Engineer: The target is a bacterial DUF4288 domain-containing protein: MTWYSASAIFYFEYKDGKQDDYLVWENVYLLEASSVDEARSKAESYARQYEGDSSGTLQLDGRAVTQRYCGLRKLMEARNSICLTEGSLEGAEVTFSKFLVKDRKSLDRLTSGESVEVIYDE

The starting antibody Fv, with its heavy chain (HC) and light chain (LC) each numbered sequentially, is: VH: QVKLQQSGAEFVKAGASVKLSCKTSGYISSGYAIHWVKQSPGQGLEWIGEILFGYSLVNYNQKFKGKATLTVDKSSSTAYMHLNSLTSEDSAVYYCTSLEKSGTSWGQGTTVTVSS VL: DIELTQSPLSLPVSLGDQASISCTSSQSIDLVLGLSTFHWYLQKPGQSPKLLIYTVSNLQSGVPDRFSGSGSGTDFTLKISRVEAADLGIYFCSQSHGDLVTFGGGTKLEIK

The two are predicted to dock like this:
Amino acid sequence: MTWYSASAIFYFEYKDGKQDDYLVWENVYLLEASSVDEARSKAESYARQYEGDSSGTLQLDGRAVTQRYCGLRKLMEARNSICLTEGSLEGAEVTFSKFLVKDRKSLDRLTSGESVEVIYDE
Amino acid sequence: QVKLQQSGAEFVKAGASVKLSCKTSGYISSGYAIHWVKQSPGQGLEWIGEILFGYSLVNYNQKFKGKATLTVDKSSSTAYMHLNSLTSEDSAVYYCTSLEKSGTSWGQGTTVTVSS
Amino acid sequence: DIELTQSPLSLPVSLGDQASISCTSSQSIDLVLGLSTFHWYLQKPGQSPKLLIYTVSNLQSGVPDRFSGSGSGTDFTLKISRVEAADLGIYFCSQSHGDLVTFGGGTKLEIK
């Protein structure tokens, strides 16, 4: 059994059929599996549990939406798997993301959690 | 520490509407959720819904869909709840809260009193 | 929807007593995936509710160790080993799963 991280992509589909933009969420799941294929199946099962419209109550900017699963952007063996297996999560690196930004101001905005354009490379 | 400051008591007639506010202080990420909770006299707590500050993504308790409308104003760091078509059953204390976070804050509550 | 039933609704005690409050869920609460939560709140007279115990058994910062929480599945328990005046008020359990939050009906801890 090996620990994996799975990065699942979701978007919110407007029910009125006017998809002006795409709000995208990337959810990361940590899971244990015996193979990459098992890990993928588990991750997609978990992700599909988040699909839906909360019995018709989910709204984005006052418009009714449905949360849709699009697929896994990344599925990788978690670094420091031995640490996770022994039940300690402290300091474990479970995944990473790579971006390019155009200048130092953009780097500062990314660092502070402010809106910034990036090239999402991995 | 995020603090939640709610607007003052409301005394309104049946059929009217009211807009309650919940001002946050301190840093708030786009994924920060404000929950609204109703407490009626002699009843427990009822969850009304939640709103994420960054995108006005709202999830309602089905019971309150159509009664409550949750919005945010990011520039003032303020969450709002609009209650329409008020009846005596809407008379309660309404709380805003960041429910499930370590270091959780609750607003002080806003009493809404609906008269006939 | 998941219903939470608290017992008892009123719990009269003397200071120094043990107290035990039960919360029963209409459906099993699976905490393994982190999709669900289970918490306890205390509302003292004239105050807002405050988080007391999170994720079944973890004491919030500043909560004395005479409080404990336990349980799994459908049955959850909050215990106070020695009740003090500061512990009086209404205790609420809560759960969330996906996109719904529910509260128990409350248990009033009060002096005999």
């Amino acid at each position: 059994m090996t620990w994996y991280s799975a990065s699942a992509i979701f978007y919110f589909e407007y029910k009125d059929g006017k998809q002006d933009d795409y709000l995208v969420w990337e959810n990361v799941y940590l899971l244990e599996a015996s193979s990459v294929d098992e890990a993928r199946s588990k991750a997609e099962s978990y992700a599909r549990q988040y699909e839906g419209d909360s019995s018709g109550t989910l709204q984005l900017d006052g418009r009714a939406v449905t949360q849709r699963y699009c697929g896994l952007r990344k599925l990788m063996e978690a670094r420091n798997s031995i640490c996770l297996t022994e039940g300690s999560l402290e300091g474990a690196e479970v995944t990473f993301s790579k971006f390019l930004v155009k200048d130092r101001k953009s780097l500062d905005r990314l660092t502070s959690g402010e809106s910034v354009e990036v090239i999402y490379d991995e | 520490q995020v603090k939640l400051q709610q607007s003052g008591a409301e005394f309104v007639k049946a059929g009217a509407s009211v807009k309650l506010s919940c001002k946050t202080s301190g840093y708030i990420s786009s994924g920060y959720a404000i929950h609204w909770v109703k407490q009626s006299p002699g009843q427990g707590l009822e969850w009304i819904g939640e709103i994420l500050f960054g995108y006005s993504l709202v999830n309602y308790n089905q019971k309150f869909k159509g009664k409550a409308t949750l919005t945010v104003d990011k520039s003032s760091s303020t969450a709002y709840m609009h209650l329409n078509s008020l009846t005596s059953e809407d008379s309660a204390v309404y709380y805003c809260t960041s429910l499930e976070k370590s270091g959780t804050s609750w607003g002080q509550g806003t009493t809404v009193t609906v008269s006939s | 929807d998941i219903e939470l039933t608290q017992s008892p609704l009123s719990l009269p005690v003397s200071l120094g007593d043990q107290a035990s409050i039960s919360c029963t869920s209409s459906q099993s609460i699976d905490l393994v995936l982190g999709l669900s939560t289970f918490h306890w709140y205390l509302q003292k007279p004239g105050q807002s509710p405050k988080l007391l115990i999170y994720t079944v058994s973890n004491l919030q910062s500043g909560v004395p160790d005479r409080f404990s929480g336990s349980g799994s599945g459908t049955d959850f328990t909050l215990k106070i080993s020695r009740v003090e005046a500061a512990d009086l008020g209404i205790y609420f359990c809560s759960q969330s799963h996906g996109d719904l939050v529910t509260f128990g009906g409350g248990t009033k801890l009060e002096i005999k």

Analyst: Every structure and outcome here is a computed prediction, not a laboratory measurement.

Engineer: The first trial is HC L57->W, in CDR-H2, where leucine rests against target F12, W25, L58 and L60. Is the predicted binder better or worse?

Analyst: Neither; it stays comparable, so the starting design remains the current lead. Tryptophan keeps F12, W25 and L58 but loses L60. This hydrophobic patch seems to accept either side chain.

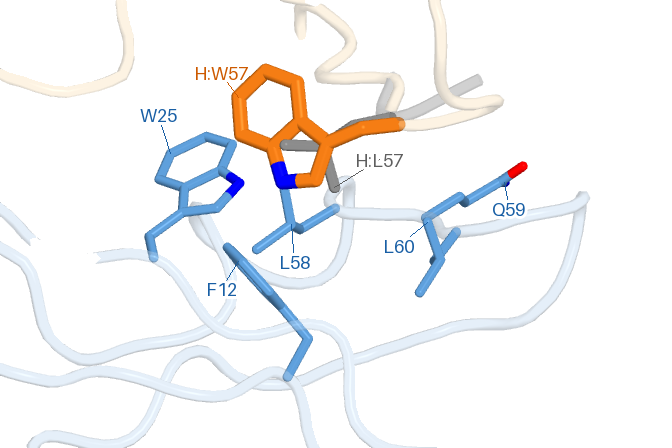
HC L57->W beside target F12, W25, L58 and L60, with the old side chain gray, the new one orange and target residues blue. Only one of the repeated predictions is pictured each time, with dashes for its possible hydrogen bonds; the text goes by what most predictions agree on, which may be fewer bonds.

Engineer: Next is HC L52->I/Y55->R/S56->F. The originals touch target W25, L23 and D61 respectively, the last through a backbone hydrogen bond. Which way does predicted affinity move?

Analyst: Sharply downward, with no reliable placement of the antibody. Phenylalanine may crowd D61, or arginine may suit the nonpolar L23 poorly, but the three mutations cannot be separated.

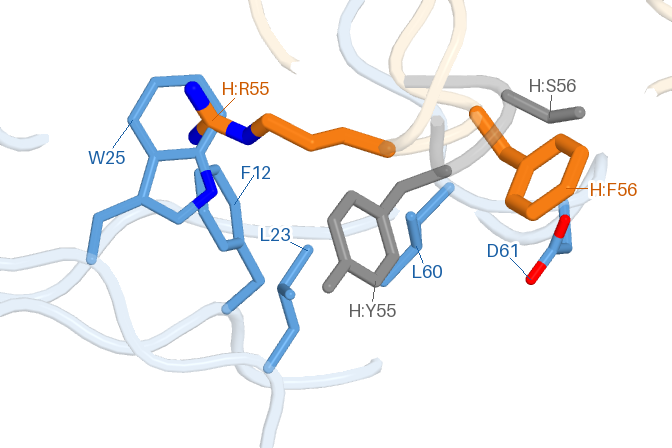
HC Y55->R/S56->F overlaid on the lead's pose, near target L23, W25 and D61.

Engineer: HC V58 pairs its backbone with target Q59, and HC N59 hydrogen-bonds to target S54 and T57. Is HC V58->Y/N59->Q predicted to bind more strongly?

Analyst: No, far more weakly, and the binding mode becomes uncertain. Both side chains grow, which could disturb the close fit along the target strand, though either might be responsible.

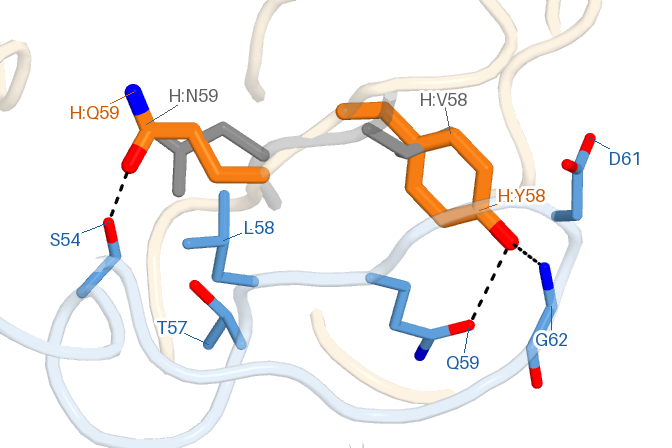
HC V58->Y/N59->Q with target S54, T57, L58 and Q59.

Engineer: Now HC L57->W returns with LC L33->F/G98->L. In CDR-L1, L33 touches target Y46; in CDR-L3, G98 has no consistent partner. Better or worse in the prediction?

Analyst: Better, and all three enter the current lead. HC W57 sits as before, LC F33 meets target Y29 and L30, and LC L98 lies against helix residues Q49 and Y50. Tryptophan alone is neutral, so the LC pair probably contributes, perhaps by burying more surface where glycine offers no side chain.

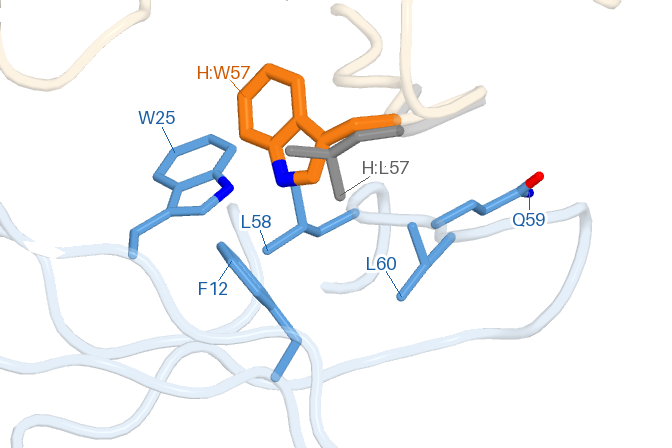
HC L57->W among target F12, W25, L58 and L60.

Engineer: LC L100, in CDR-L3, only grazes target S54. Where does modelled affinity go with LC L100->K?

Analyst: Upward, and lysine is carried forward. It lies against S54 and hydrogen-bonds to that residue's backbone and to T57. A flexible donor likely suits this oxygen-rich loop better than leucine, which cannot bond through its side chain.

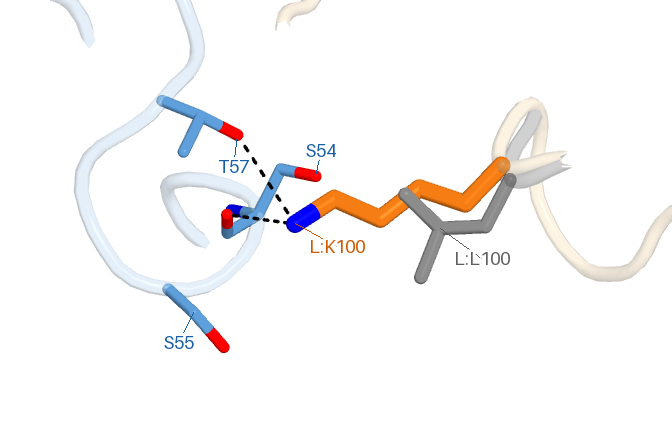
LC L100->K beside target S54, S55 and T57.

Engineer: HC Y55 now just brushes target L23 and W25, while LC L98 contacts Q49 and Y50. Should HC Y55->W/LC L98->I bind more strongly than the current lead?

Analyst: No, it is predicted to be equivalent, and the lead stands. Tryptophan settles against L23 and isoleucine keeps both partners, while LC F33 loses a contact it has in the lead, with target L31. These conservative swaps seem to offer little net change.

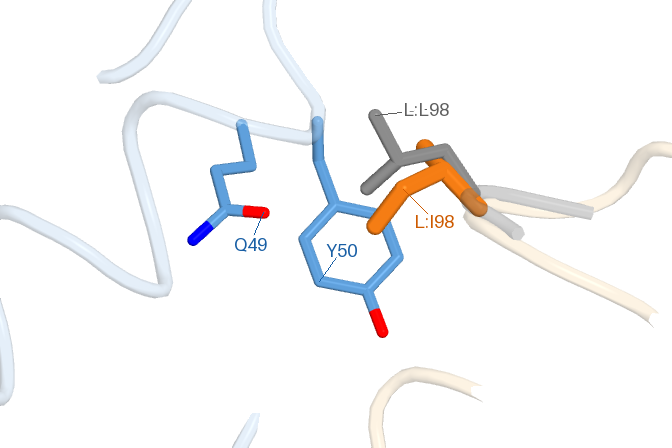
LC L98->I against target Q49 and Y50.

Engineer: HC V58->P changes the residue whose backbone bonds to target Q59. Does that make a better or worse predicted binder?

Analyst: A much worse one, with no dependable pose. Proline lacks an amide hydrogen and restricts the backbone, so it probably breaks the pairing with the target strand.

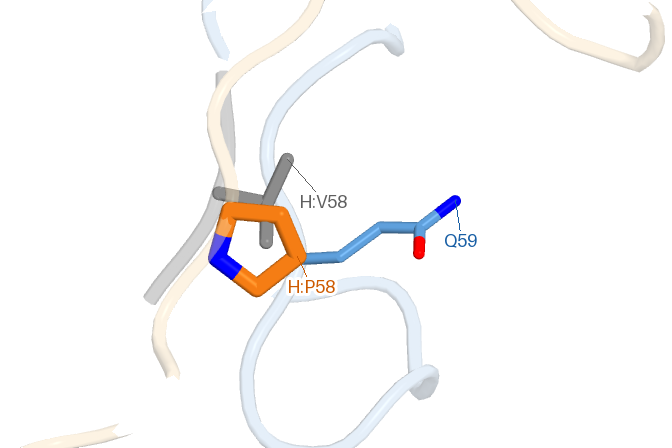
HC V58->P overlaid on the lead's pose, beside target Q59.

Engineer: HC N59 bonds to target S54 and T57 and touches L58. Which direction does computed affinity take with HC N59->D?

Analyst: It stays put, as does the lead. Similarly sized aspartate keeps those bonds and adds one to the L58 backbone. However, HC Y60 loses its backbone pairing with T57, and LC K100 its bond to the S54 backbone, so gains and losses may cancel.

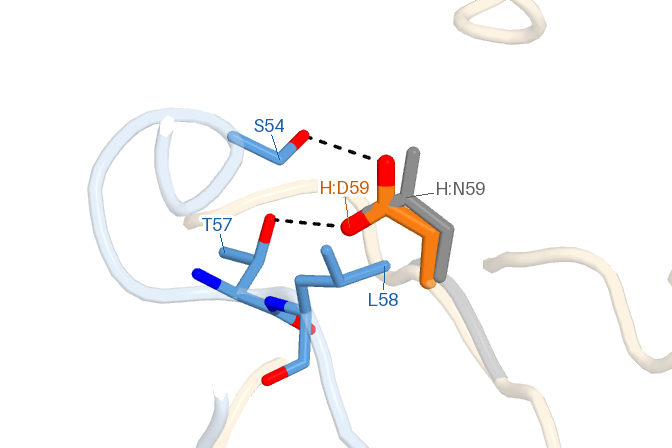
HC N59->D with target S54, T57 and L58.

Engineer: HC S56 touches target D61 and pairs with its backbone; LC L31 has no regular contact. Is HC S56->N/LC L31->D a stronger binder in the prediction?

Analyst: Yes, and both join the current lead. Asparagine keeps the pairing and adds a hydrogen bond to D61, while LC D31 reaches target Y46. LC V32 gains S45 and Y46, and LC D99 gains Y50, as LC L35 loses it. The extra bond and the rearranged helix contacts could both help; neither mutation is isolated.

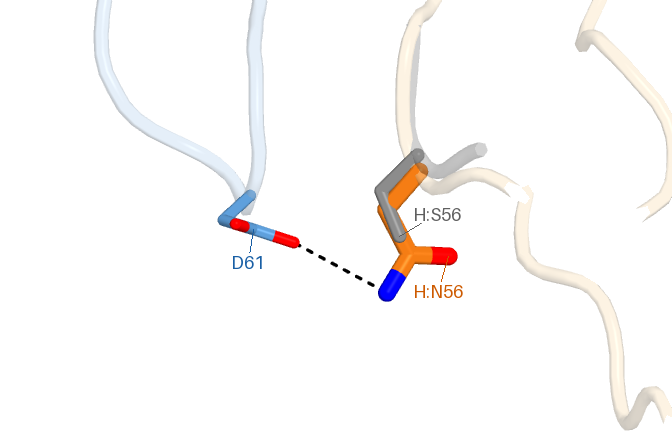
HC S56->N beside target D61.

Engineer: With LC D99 now against target Y50, does LC D99->N make the predicted binder better or worse?

Analyst: Neither, so aspartate stays. Asparagine makes the same contact, suggesting that the charge matters little here.

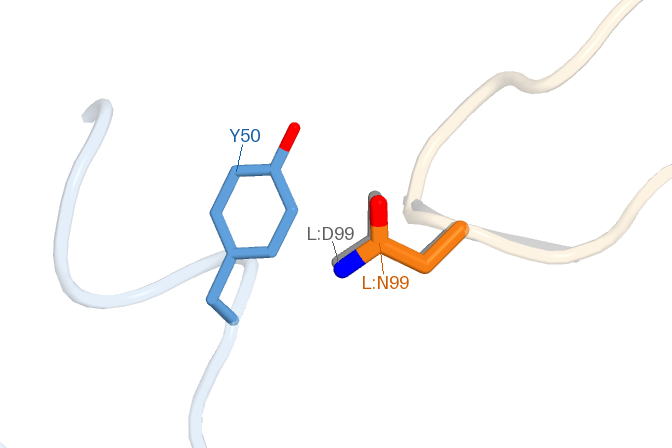
LC D99->N beside target Y50.

Engineer: Next is HC L52->D/V58->A/N59->D. L52 rests on target W25, V58 pairs with Q59, and N59 meets S54, T57 and L58. How does expected affinity move?

Analyst: It holds about level, and the lead is unchanged. HC D52 hardly reaches W25, but A58 and D59 keep their partners. HC Y60 loses its backbone pairing with T57, and LC D99 leaves Y50. Close packing by HC 52 appears dispensable in this combination.

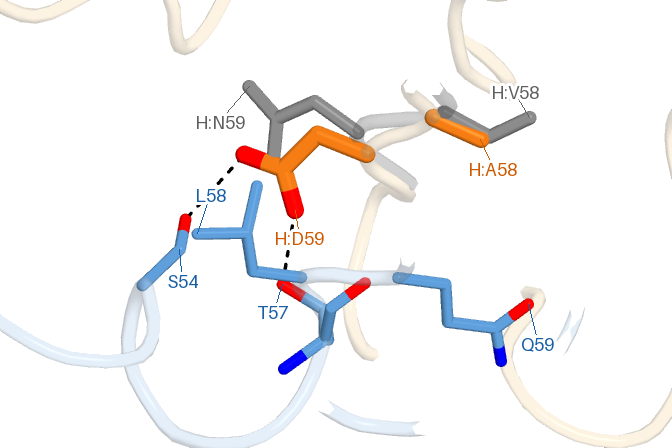
HC V58->A/N59->D with target S54, T57, L58 and Q59.

Engineer: Take just HC V58->A/N59->D, at those same contacts, leaving HC L52 on W25. Is that predicted to be stronger than the current lead?

Analyst: No, weaker. A58 still pairs with Q59, and D59 adds a bond to the L58 backbone. The same HC Y60 and LC D99 contacts disappear, and LC V32 also loses S45. Those losses may matter, but the contacts do not clearly explain why including HC L52->D offsets the drop.

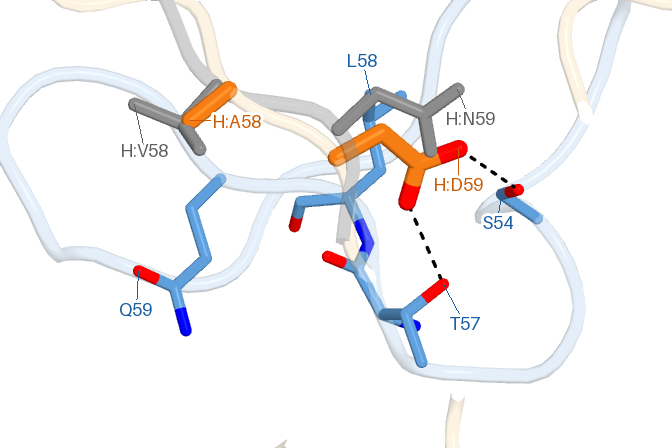
HC V58->A/N59->D beside target S54, T57, L58 and Q59.

Engineer: Consider HC V58->M/LC L98->F/D99->N. The old residues meet target Q59, the Q49 and Y50 pair, and Y50 respectively. A better or worse binder, as modelled?

Analyst: Far worse. Methionine keeps the backbone bond and asparagine keeps Y50, but phenylalanine retains only Q49. LC D99->N alone is neutral, so suspicion falls on the other two: a ring may fit the helix poorly, or methionine may support the strand pairing less well than branched valine.

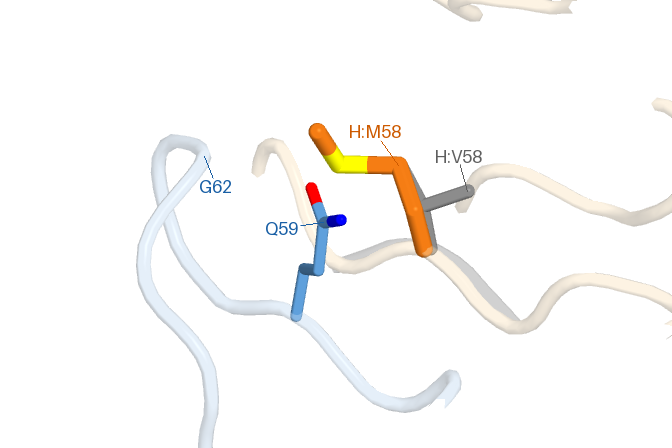
HC V58->M near target Q59 and G62.

Engineer: LC V32 sits against target S45 and Y46. Which way does predicted affinity go with LC V32->S?

Analyst: Downward. Serine only skims Y46 and Q49, and LC D99 loses Y50. Valine's nonpolar bulk probably helps seat the light chain on the helix.

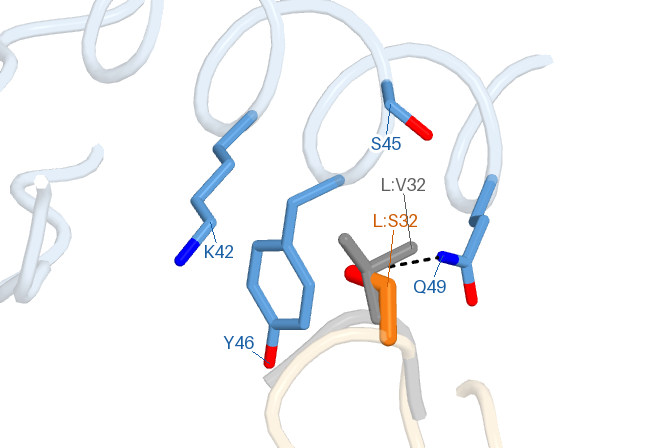
LC V32->S near target S45, Y46 and Q49.

Engineer: Which design is best overall?

Analyst: The one carrying HC S56->N/L57->W and LC L31->D/L33->F/G98->L/L100->K. It is predicted to bind far better than the start, with moderate confidence in its interface. Its sequence is: VH: QVKLQQSGAEFVKAGASVKLSCKTSGYISSGYAIHWVKQSPGQGLEWIGEILFGYNWVNYNQKFKGKATLTVDKSSSTAYMHLNSLTSEDSAVYYCTSLEKSGTSWGQGTTVTVSS VL: DIELTQSPLSLPVSLGDQASISCTSSQSIDDVFGLSTFHWYLQKPGQSPKLLIYTVSNLQSGVPDRFSGSGSGTDFTLKISRVEAADLGIYFCSQSHLDKVTFGGGTKLEIK

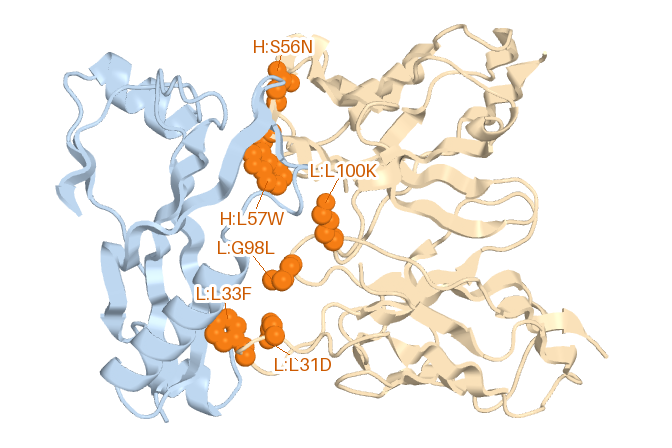
The final complex, with the target pale blue, the binder pale orange and side chains that differ from the start as orange spheres.

Engineer: What does this target want from a binder?

Analyst: The predictions favor backbone pairing of HC 56, 58 and 60 with target D61, Q59 and T57. That stretch suits asparagine at HC 56, leucine or tryptophan at 57 over target F12, W25 and L58, valine at 58, and a short polar residue at 59. Lysine at LC 100 supplies hydrogen bonds to the loop at S54 and T57.

On the target helix, they favor valine at LC 32 against S45 and Y46, and leucine or isoleucine at LC 98 against Q49 and Y50. LC D31 and F33 also end up on Y46, though their individual value is unresolved.

They argue against proline at HC 58 and serine at LC 32. Bulkier residues at HC 56, 58 or 59, or an aromatic ring at LC 98, also look risky, although that evidence comes only from combined mutations.